The binder covered a long, chemically varied stretch of its target, an NAD(P)-dependent dehydrogenase of the short-subunit alcohol dehydrogenase family from Actinomycetes. This surface combined a patch of aromatic and aliphatic side chains with several loops offering backbone hydrogen bonds, one bearing arginines and another aspartates.

Target sequence: MSELTGKTALVTGGTSGIGRATAITLAARGAHVVISGRNPERGAEVVEKIKADGGAARFVAADLTSEDDVRRLAQEAGEVDILVNSAGAGAFGPSASFTTEQYNTLFDSNVRAIFLLTAALAPKMAERGGGSVINVSSGSAVLGDDNNAIYVATKGAVNAITRAFAAEYGPANVRVNAVSPGPTYTSAPAMWLDRYIDLIPLRRVGQPQDVAEVIAFLAGPGGSYVNATVIPVDGGLTAVEPPKPPVQTTGWIQNA

Starting binder, a helical miniprotein of 81 residues: SRRERREELERLEDMIEEGESFVQRVQDADDDDDLADLLGVDDDDDDLDDEDVDEYLFSIQQLISFARREYRRLAAEEARE

Predicted structure:
Amino acid sequence: MSELTGKTALVTGGTSGIGRATAITLAARGAHVVISGRNPERGAEVVEKIKADGGAARFVAADLTSEDDVRRLAQEAGEVDILVNSAGAGAFGPSASFTTEQYNTLFDSNVRAIFLLTAALAPKMAERGGGSVINVSSGSAVLGDDNNAIYVATKGAVNAITRAFAAEYGPANVRVNAVSPGPTYTSAPAMWLDRYIDLIPLRRVGQPQDVAEVIAFLAGPGGSYVNATVIPVDGGLTAVEPPKPPVQTTGWIQNA
Amino acid sequence: SRRERREELERLEDMIEEGESFVQRVQDADDDDDLADLLGVDDDDDDLDDEDVDEYLFSIQQLISFARREYRRLAAEEARE
Repeated sequence: MSELTGKTALVTGGTSGIGRATAITLAARGAHVVISGRNPERGAEVVEKIKADGGAARFVAADLTSEDDVRRLAQEAGEVDILVNSAGAGAFGPSASFTTEQYNTLFDSNVRAIFLLTAALAPKMAERGGGSVINVSSGSAVLGDDNNAIYVATKGAVNAITRAFAAEYGPANVRVNAVSPGPTYTSAPAMWLDRYIDLIPLRRVGQPQDVAEVIAFLAGPGGSYVNATVIPVDGGLTAVEPPKPPVQTTGWIQNA
Repeated sequence: SRRERREELERLEDMIEEGESFVQRVQDADDDDDLADLLGVDDDDDDLDDEDVDEYLFSIQQLISFARREYRRLAAEEARE
């Protein structure tokens, strides 16, 4: 519970989903958490939740599609020991229908923002003796999802940036890793996700907390030799053949 | 068995079609009331967060893509036998 005492964490996308769960989890482990997002009302709700639980947090509004907002966020976050890049946006449709503006917007929020924040904060972490950067990627980069090719491309870029920054900042004890979540519940009702649990080896859809726990592990002393990796948190979805459905052939044979 | 494989191919195909139809309907929803109905939330829920909807669709899309990959693998096995 106190393993992150004295540490400051910046969590982008911290008002919903995995980012919210991560902010709450890091705060519960003693970190002071700076939460970033677009919606100040939702940001205040997360800060209030963390404070009610006995933790410390504050909110900084930022639009990650804005280069100016990203640079301001890096300054306003102060001395950051842990950077969690959890914000992201998507676009769905056939590749031929995407506009250049959609492409630029997704790359600005999902790739450039991560690059600029890390480039601004990691050297400062290095000056203080180390730090941890965790990027939230996606199993989509491994599976090659159709219908969202821009998003898939951005998450492939995140995986590559993770390795590049790990190489650059590793000598200064700044670790850079990614988590690759599988299907994960949000606050939206999950009925359609439950239809597909047979495809997941663990036979359940993930919770934001499942991913947050791995992020907290990477951020803390337990992750001190983990660097340059993309860790699947997907119930086995991307690594193994799905279990074959149970077929009760003896139970379906007539005349038995 | 070959019969078990054919049944799984049909199941995967159905899952893929159903999921793609759902993603399209969510993307095509004209207003928050239609979106709320599709997602099974309260009609008055004006606080439906675009990031939560996007993450939900990403999760469905991952499962569709895995199902396609598995379909191709099993179909290749079917063709060899």

All structures and effects on binding described here came from computation, not from experiment.

The binder's third helix supplied most of the starting interface. Its acidic beginning lay near target S16, R42 and S187, its middle rested against target F92, P183 and L193, and its far end reached target E241 and P242. The first helix added contacts with target W192, R195 and Y196.

## Step 1: L38E

The first swap evaluated was L38E, and the resulting binder was predicted to be about as tight as the starting design. Binder position 38, in the second helix, made no lasting contact with the target as either leucine or glutamate, which probably explained the indifference. A salt bridge appeared elsewhere, between binder D52 and target R42, without evident benefit. The swap was not kept.

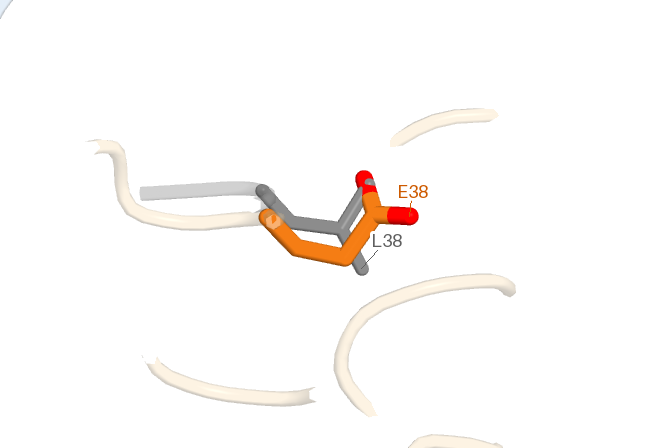
Close-up of L38E, with the old side chain gray and the new one orange; target residues, blue in close-ups, were too distant to be drawn here. These views use one predicted model apiece and draw its polar contacts as dashes; some don't hold up in repeat predictions, and the text doesn't count them.

## Step 2: M15W/D52L/S65K

For M15W/D52L/S65K, predicted affinity was lower than for the starting design. Binder M15 had rested on target Y196 and L199, while binder D52 and S65 had formed hydrogen bonds with target S187 and D145, respectively. The variant could not be placed reliably on the target, so its new contacts were unknown. Lost hydrogen bonds or the bulk of tryptophan might have been responsible, but no single swap could be blamed. All three were dropped.

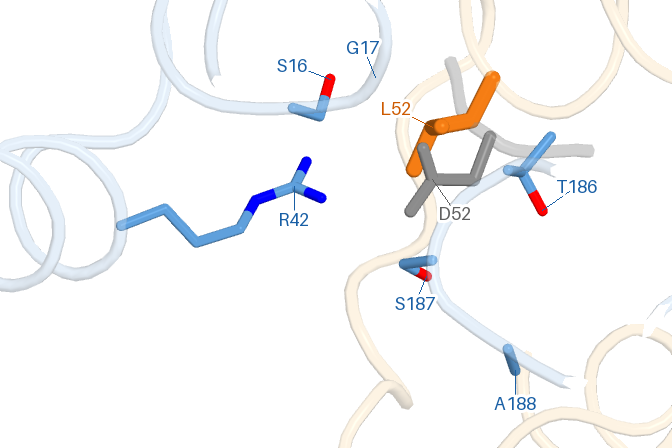
Close-up of D52L with target S16, R42, T186 and S187.

## Step 3: F66A

Modeling suggested that, with F66A, the binder gained affinity over the starting design. In the third helix, the phenylalanine had touched target L199, L237 and P242, whereas alanine reached only L237. However, binder F58, L63 and R69 picked up contacts with target A89, L193 and L143, respectively, although binder Q62 lost its hydrogen bond to target S138. The large ring may have kept the rest of the helix from settling against the surface. This variant became the best design so far.

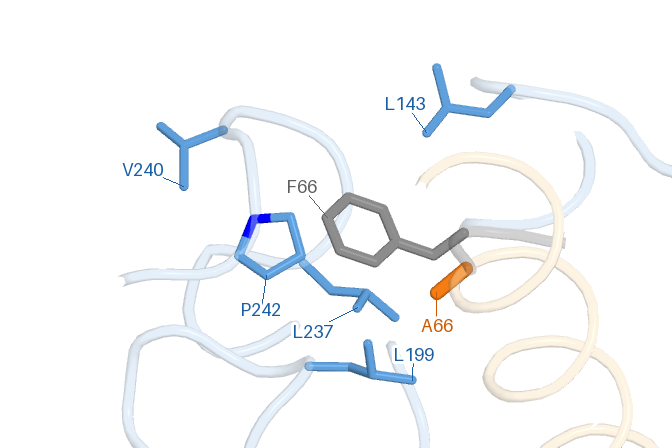
Close-up of F66A with target L143, L199, L237 and P242.

## Step 4: S59I

With S59I in place, predicted binding was far weaker than for the best design so far. Binder S59, in the third helix, had nestled against target P183 and L193 while hydrogen-bonding to the backbone of target T184. No dependable bound arrangement emerged for the variant. Isoleucine has no hydroxyl and is larger and branched, so it plausibly overfilled a tight site. Serine stayed.

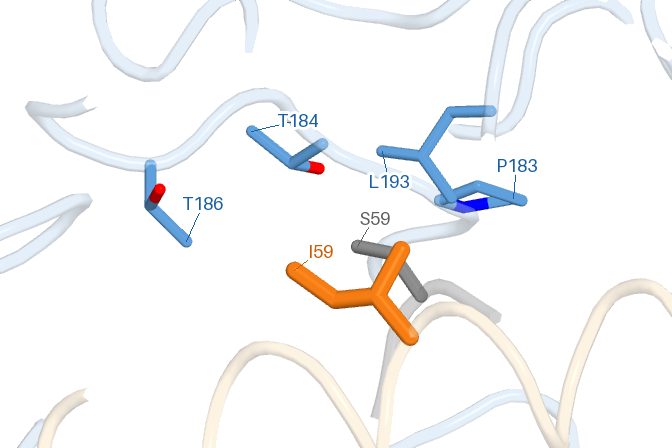
Close-up of S59I with target P183, T184, T186 and L193.

## Step 5: D54Y/A67P/E70K

The D54Y/A67P/E70K change was predicted to hurt binding severely relative to the best design so far. Along the third helix, binder D54 had grazed target A89 and G90, binder A67 had grazed target L199, and binder E70 had leaned on target P242. The variant's position on the target was uncertain. Proline was a natural suspect because it interrupts a helix's backbone hydrogen bonds, but the bulky tyrosine or the charge reversal could also have contributed. None was kept.

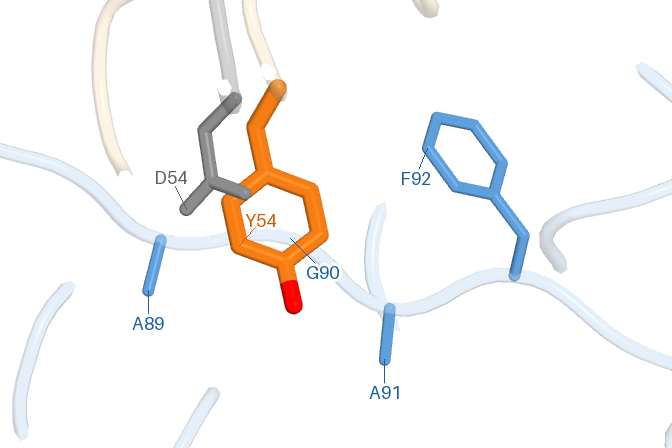
Close-up of D54Y with target A89, G90, A91 and F92.

## Step 6: M15L

Next came M15L, which gave a tighter predicted binder than the best design so far. In the first helix, methionine had touched target Y196 and hydrogen-bonded to it through the binder backbone. Leucine preserved both interactions and also reached target R195. Elsewhere, binder I60 gained contact with target Y196, and binder E70 with target L199. The less flexible leucine may have fitted this target helix more snugly. M15L was carried forward with F66A.

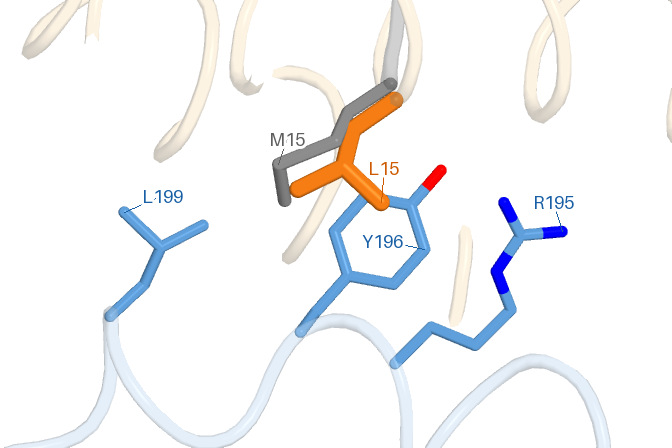
Close-up of M15L with target R195, Y196 and L199.

## Step 7: E51D

Variant E51D had a computed affinity similar to that of the best design so far. At the start of the third helix, glutamate had hydrogen-bonded to target S16, while the shorter aspartate only skimmed target T15 and S16. A new hydrogen bond between binder S65 and target D146 may have compensated, or the lost bond may have mattered little. Glutamate was retained.

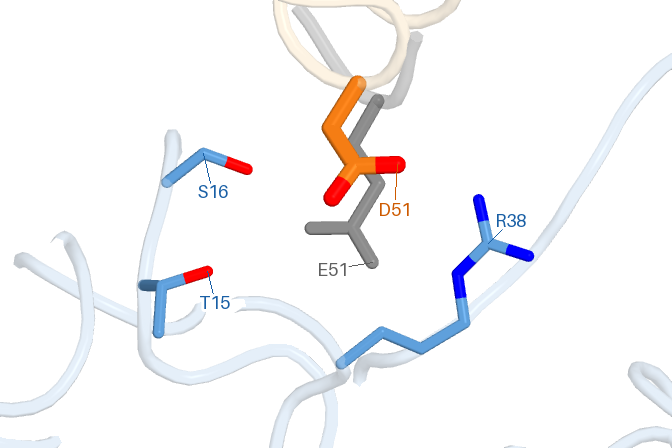
Close-up of E51D with target T15, S16 and R38.

## Step 8: A67D

Modeling suggested that A67D cost the binder a great deal of affinity compared with the best design so far. Binder A67 by now sat against the ring of target Y196, and the variant yielded no trustworthy complex. Aspartate probably suited this nonpolar spot poorly, since shielding a charge from water is costly without an oppositely charged partner. It also favors helices less than alanine does. The swap was discarded.

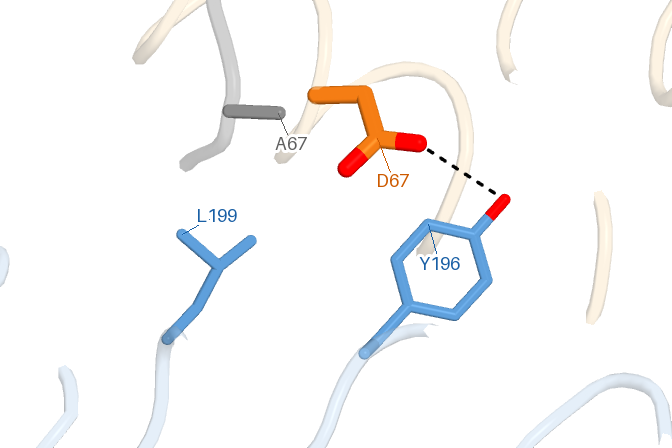
Close-up of A67D with target Y196 and L199.

## Step 9: Q61N

With Q61N in place, expected binding was about the same as for the best design so far. From the third helix, glutamine had touched target D145 and hydrogen-bonded to target D146 and N147. The shorter asparagine kept only the bond to the D146 backbone and lay against target F92. The other polar contacts apparently added little, perhaps because water could replace them. Glutamine stayed.

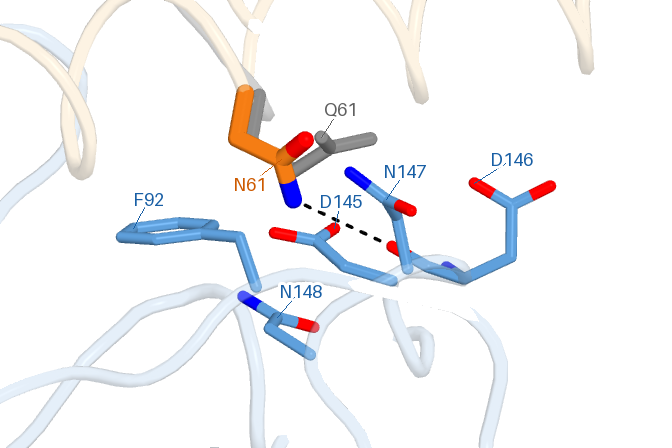
Close-up of Q61N with target F92, D145, D146 and N147.

## Step 10: Q27P

The Q27P swap hurt predicted binding relative to the best design so far. Binder Q27, in the first helix, had lain against target F92 and hydrogen-bonded to its backbone. Proline lost that bond and only brushed the residue. It cannot donate a hydrogen bond and may also have distorted the helix, either of which could account for the decline. It was not adopted.

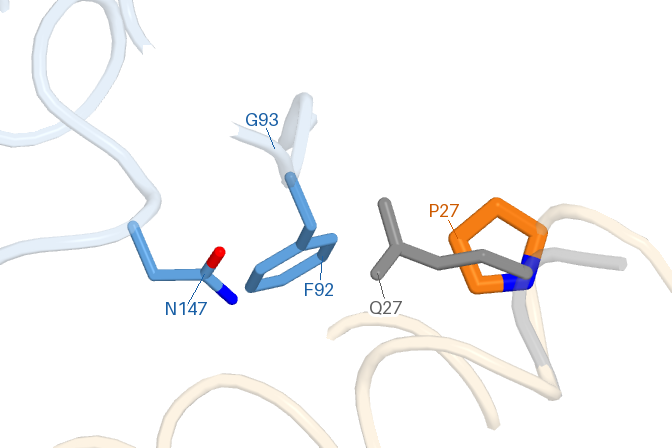
Close-up of Q27P with target F92, G93 and N147.

## Step 11: S59G

The swap under evaluation was S59G, and it gave a looser predicted binder than the best design so far. Glycine lost serine's hydrogen bond to the target T184 backbone and scarcely reached target P183 and L193. Binder Q27, F58 and I60 also lost contacts, although binder D52 and L63 gained some. Since both isoleucine and glycine fared worse, this site seemed to favor a small side chain with a hydroxyl. Serine again stayed.

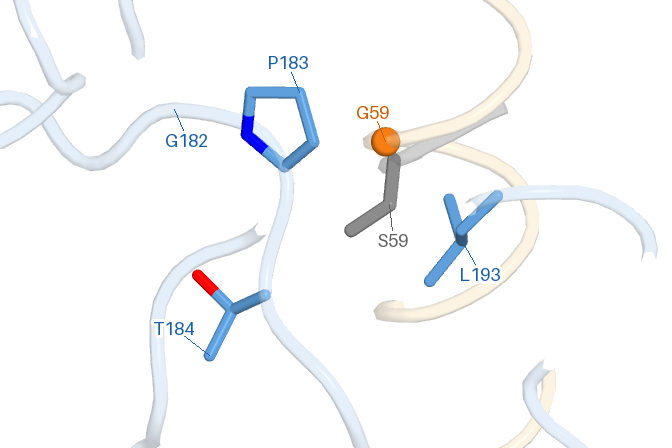
Close-up of S59G with target G182, P183, T184 and L193.

## Step 12: D54N/F58I/I60L

For D54N/F58I/I60L, all in the third helix, predicted affinity was higher than for the best design so far. Binder N54 kept the hydrogen bond that aspartate had by then formed to the target G90 backbone and added contact with target A89. Binder I58 gave up the phenylalanine's contact with A89 but still met target G90, F92 and Y151. Binder L60, like isoleucine before it, touched target W192, L193 and Y196.

Elsewhere, binder E51 gained a salt bridge with target R38, binder D52 gained packing and a backbone hydrogen bond with target T186, and binder Q61 lost a hydrogen bond to target D146. Removing a charge beside an uncharged loop and reshaping two hydrophobic side chains may have seated the helix better, though their contributions could not be separated. All three swaps were carried forward.

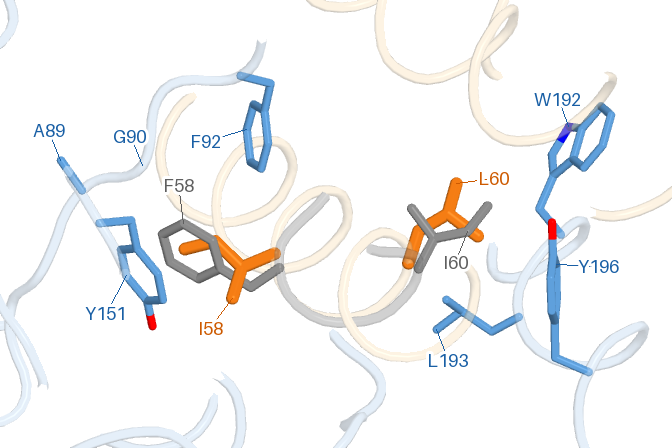
Close-up of F58I/I60L with target F92, Y151, W192, L193 and Y196.

## Step 13: D52E

Modeling suggested that, with D52E, the binder retained the affinity of the best design so far. Aspartate had formed a salt bridge with target R42 and engaged target T186 and S187. Glutamate kept only the S187 hydrogen bond and touched target S16. New hydrogen bonds from binder Y56 and R69 to the target backbone, at P189 and G144, may have offset the losses. The swap was not kept.

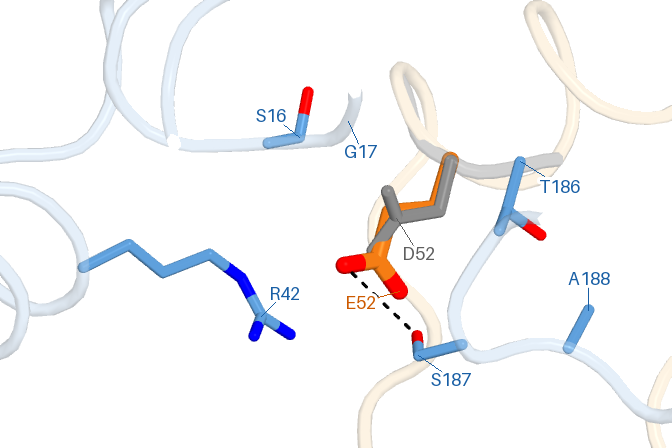
Close-up of D52E with target S16, R42, T186 and S187.

## Step 14: D46V

With D46V in place, computed binding stayed level with the best design so far. Binder position 46 lay in the loop before the third helix, and neither residue held a steady contact with the target. Nearby, binder L48 gained contact with target A188 while binder D52 let go of target T186, apparently an even trade. Aspartate remained.

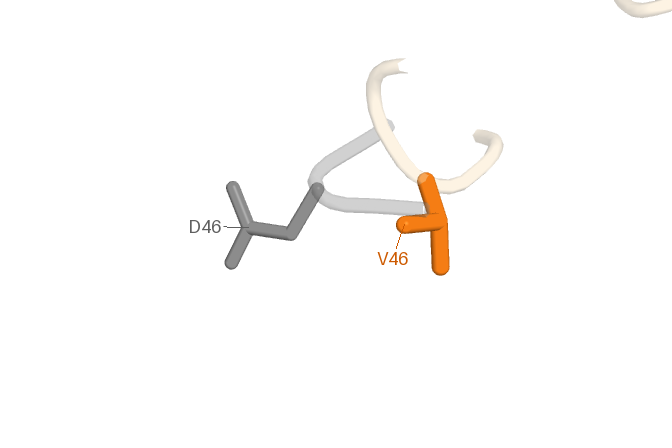
Close-up of D46V, with no target residue near enough to be drawn.

## Step 15: E4Q

The E4Q change was predicted to be neutral relative to the best design so far. Near the start of the first helix, neither side chain engaged the target consistently, so the charge probably mattered little. A distant hydrogen bond from binder R69 to the target G144 backbone brought no clear advantage, and the swap was left out.

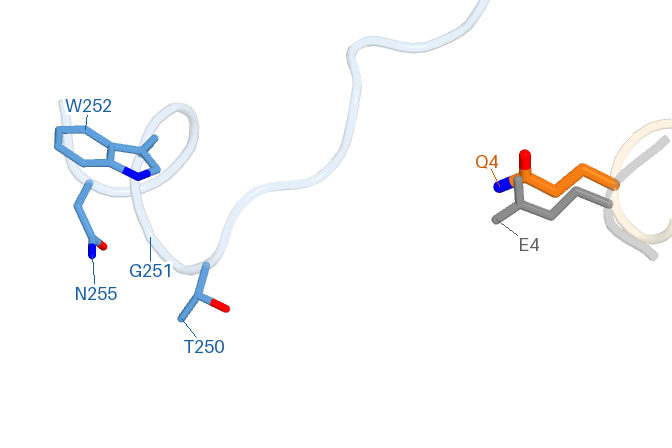
Close-up of E4Q with target T250, G251, W252 and N255.

## Step 16: A67S

When A67S was evaluated, the resulting binder was predicted to be about as tight as the best design so far. Alanine had rested on target Y196, whereas serine made only glancing contact with target Y196 and L199. Set beside the aspartate result, this suggested that the position tolerated a small, neutral polar group much better than a larger, charged one. Alanine stayed.

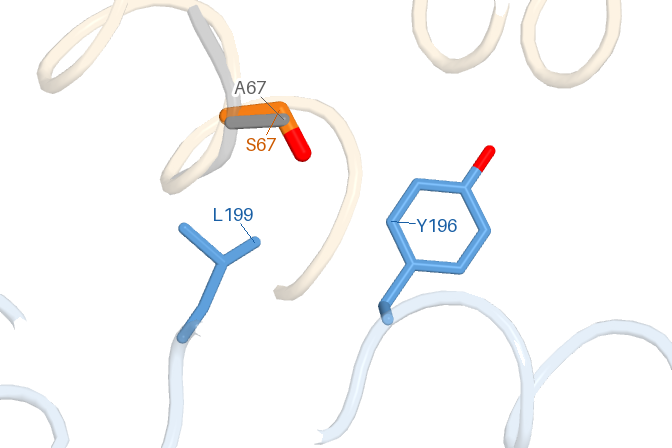
Close-up of A67S with target Y196 and L199.

## Step 17: Y56F/S65V/R68K

Variant Y56F/S65V/R68K had a predicted affinity similar to that of the best design so far. Binder F56 lost tyrosine's hydrogen bond to the target W192 backbone but lay against target A188, W192 and L193. Binder V65 still touched target D145 while losing serine's hydrogen bonds to target D146, and binder K68 preserved the salt bridge to D146. Other contacts shifted in both directions. Retained packing and charge may have been enough, although opposing effects could have cancelled. None of these third-helix swaps was kept.

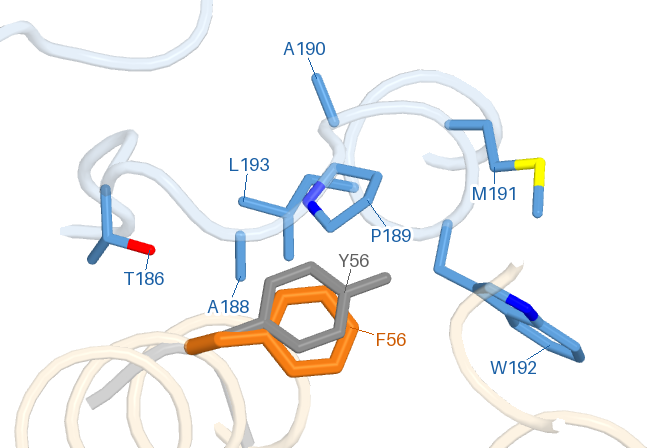
Close-up of Y56F with target A188, A190, W192 and L193.

## Step 18: F22L/R68W/R69Y

Modeling suggested that, with F22L/R68W/R69Y, the binder lost affinity relative to the best design so far. In the first helix, binder L22 kept contact with target W192 but no longer reached target M191. Binder R68 and R69 had formed salt bridges with target D146 and D145, respectively, and R69 had also touched target L143. Tryptophan merely grazed D146, and tyrosine found no lasting partner. Removing positive charge beside this acidic loop was a plausible cause, though F22L may have shared the responsibility. The swaps were dropped.

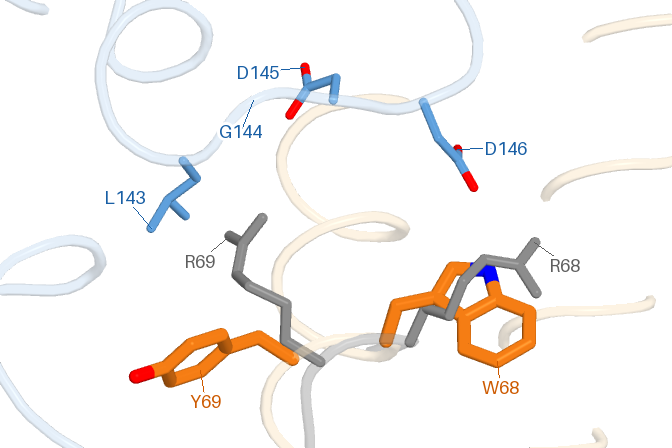
Close-up of R68W/R69Y with target L143, G144, D145 and D146.

## What the predictions favored

The best design overall came from step 12 and carried M15L/D54N/F58I/I60L/F66A. It was predicted to bind far better than the starting design, and its interface was modelled with confidence.

Final sequence: SRRERREELERLEDLIEEGESFVQRVQDADDDDDLADLLGVDDDDDDLDDEDVNEYLISLQQLISAARREYRRLAAEEARE

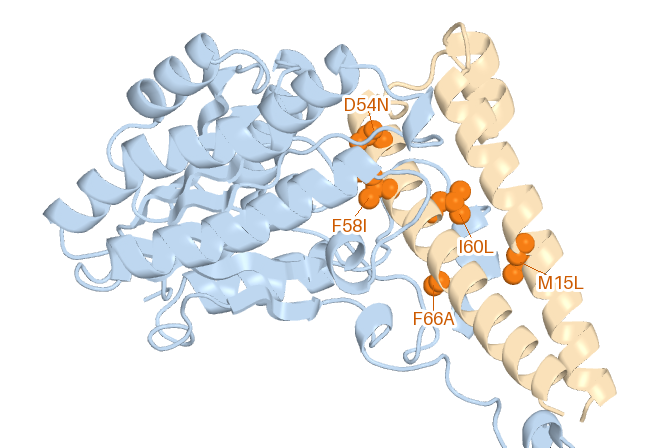
The whole final complex, with the target pale blue, the binder pale orange and the side chains that differed from the start as orange spheres.

The predictions favored a largely hydrophobic center built from medium-sized aliphatic side chains. Binder I58 met target F92 and Y151, while binder L15, L60 and L63 gathered around target Y196, with binder F22 nearby on target W192. Small residues suited three other binder positions: serine at 59, bonded to the target backbone, alanine at 66, and alanine or serine at 67.

Around this center, the favored design matched the target's loops. Binder Q27 and N54 offered neutral amides to the target backbone at F92 and G90. Acidic residues of either length served at binder positions 51 and 52, near target R38 and R42, and positive residues at binder positions 68 and 69 appeared to suit target D146 and D145.

The predictions argued against isoleucine or glycine at binder position 59, phenylalanine at 66, aspartate at 67 and proline at 27. Less certainly, because those swaps came in groups, they also disfavored proline at 67, a nonpolar residue at 52, and aromatic rings in place of the positive charges facing the target's acidic loop.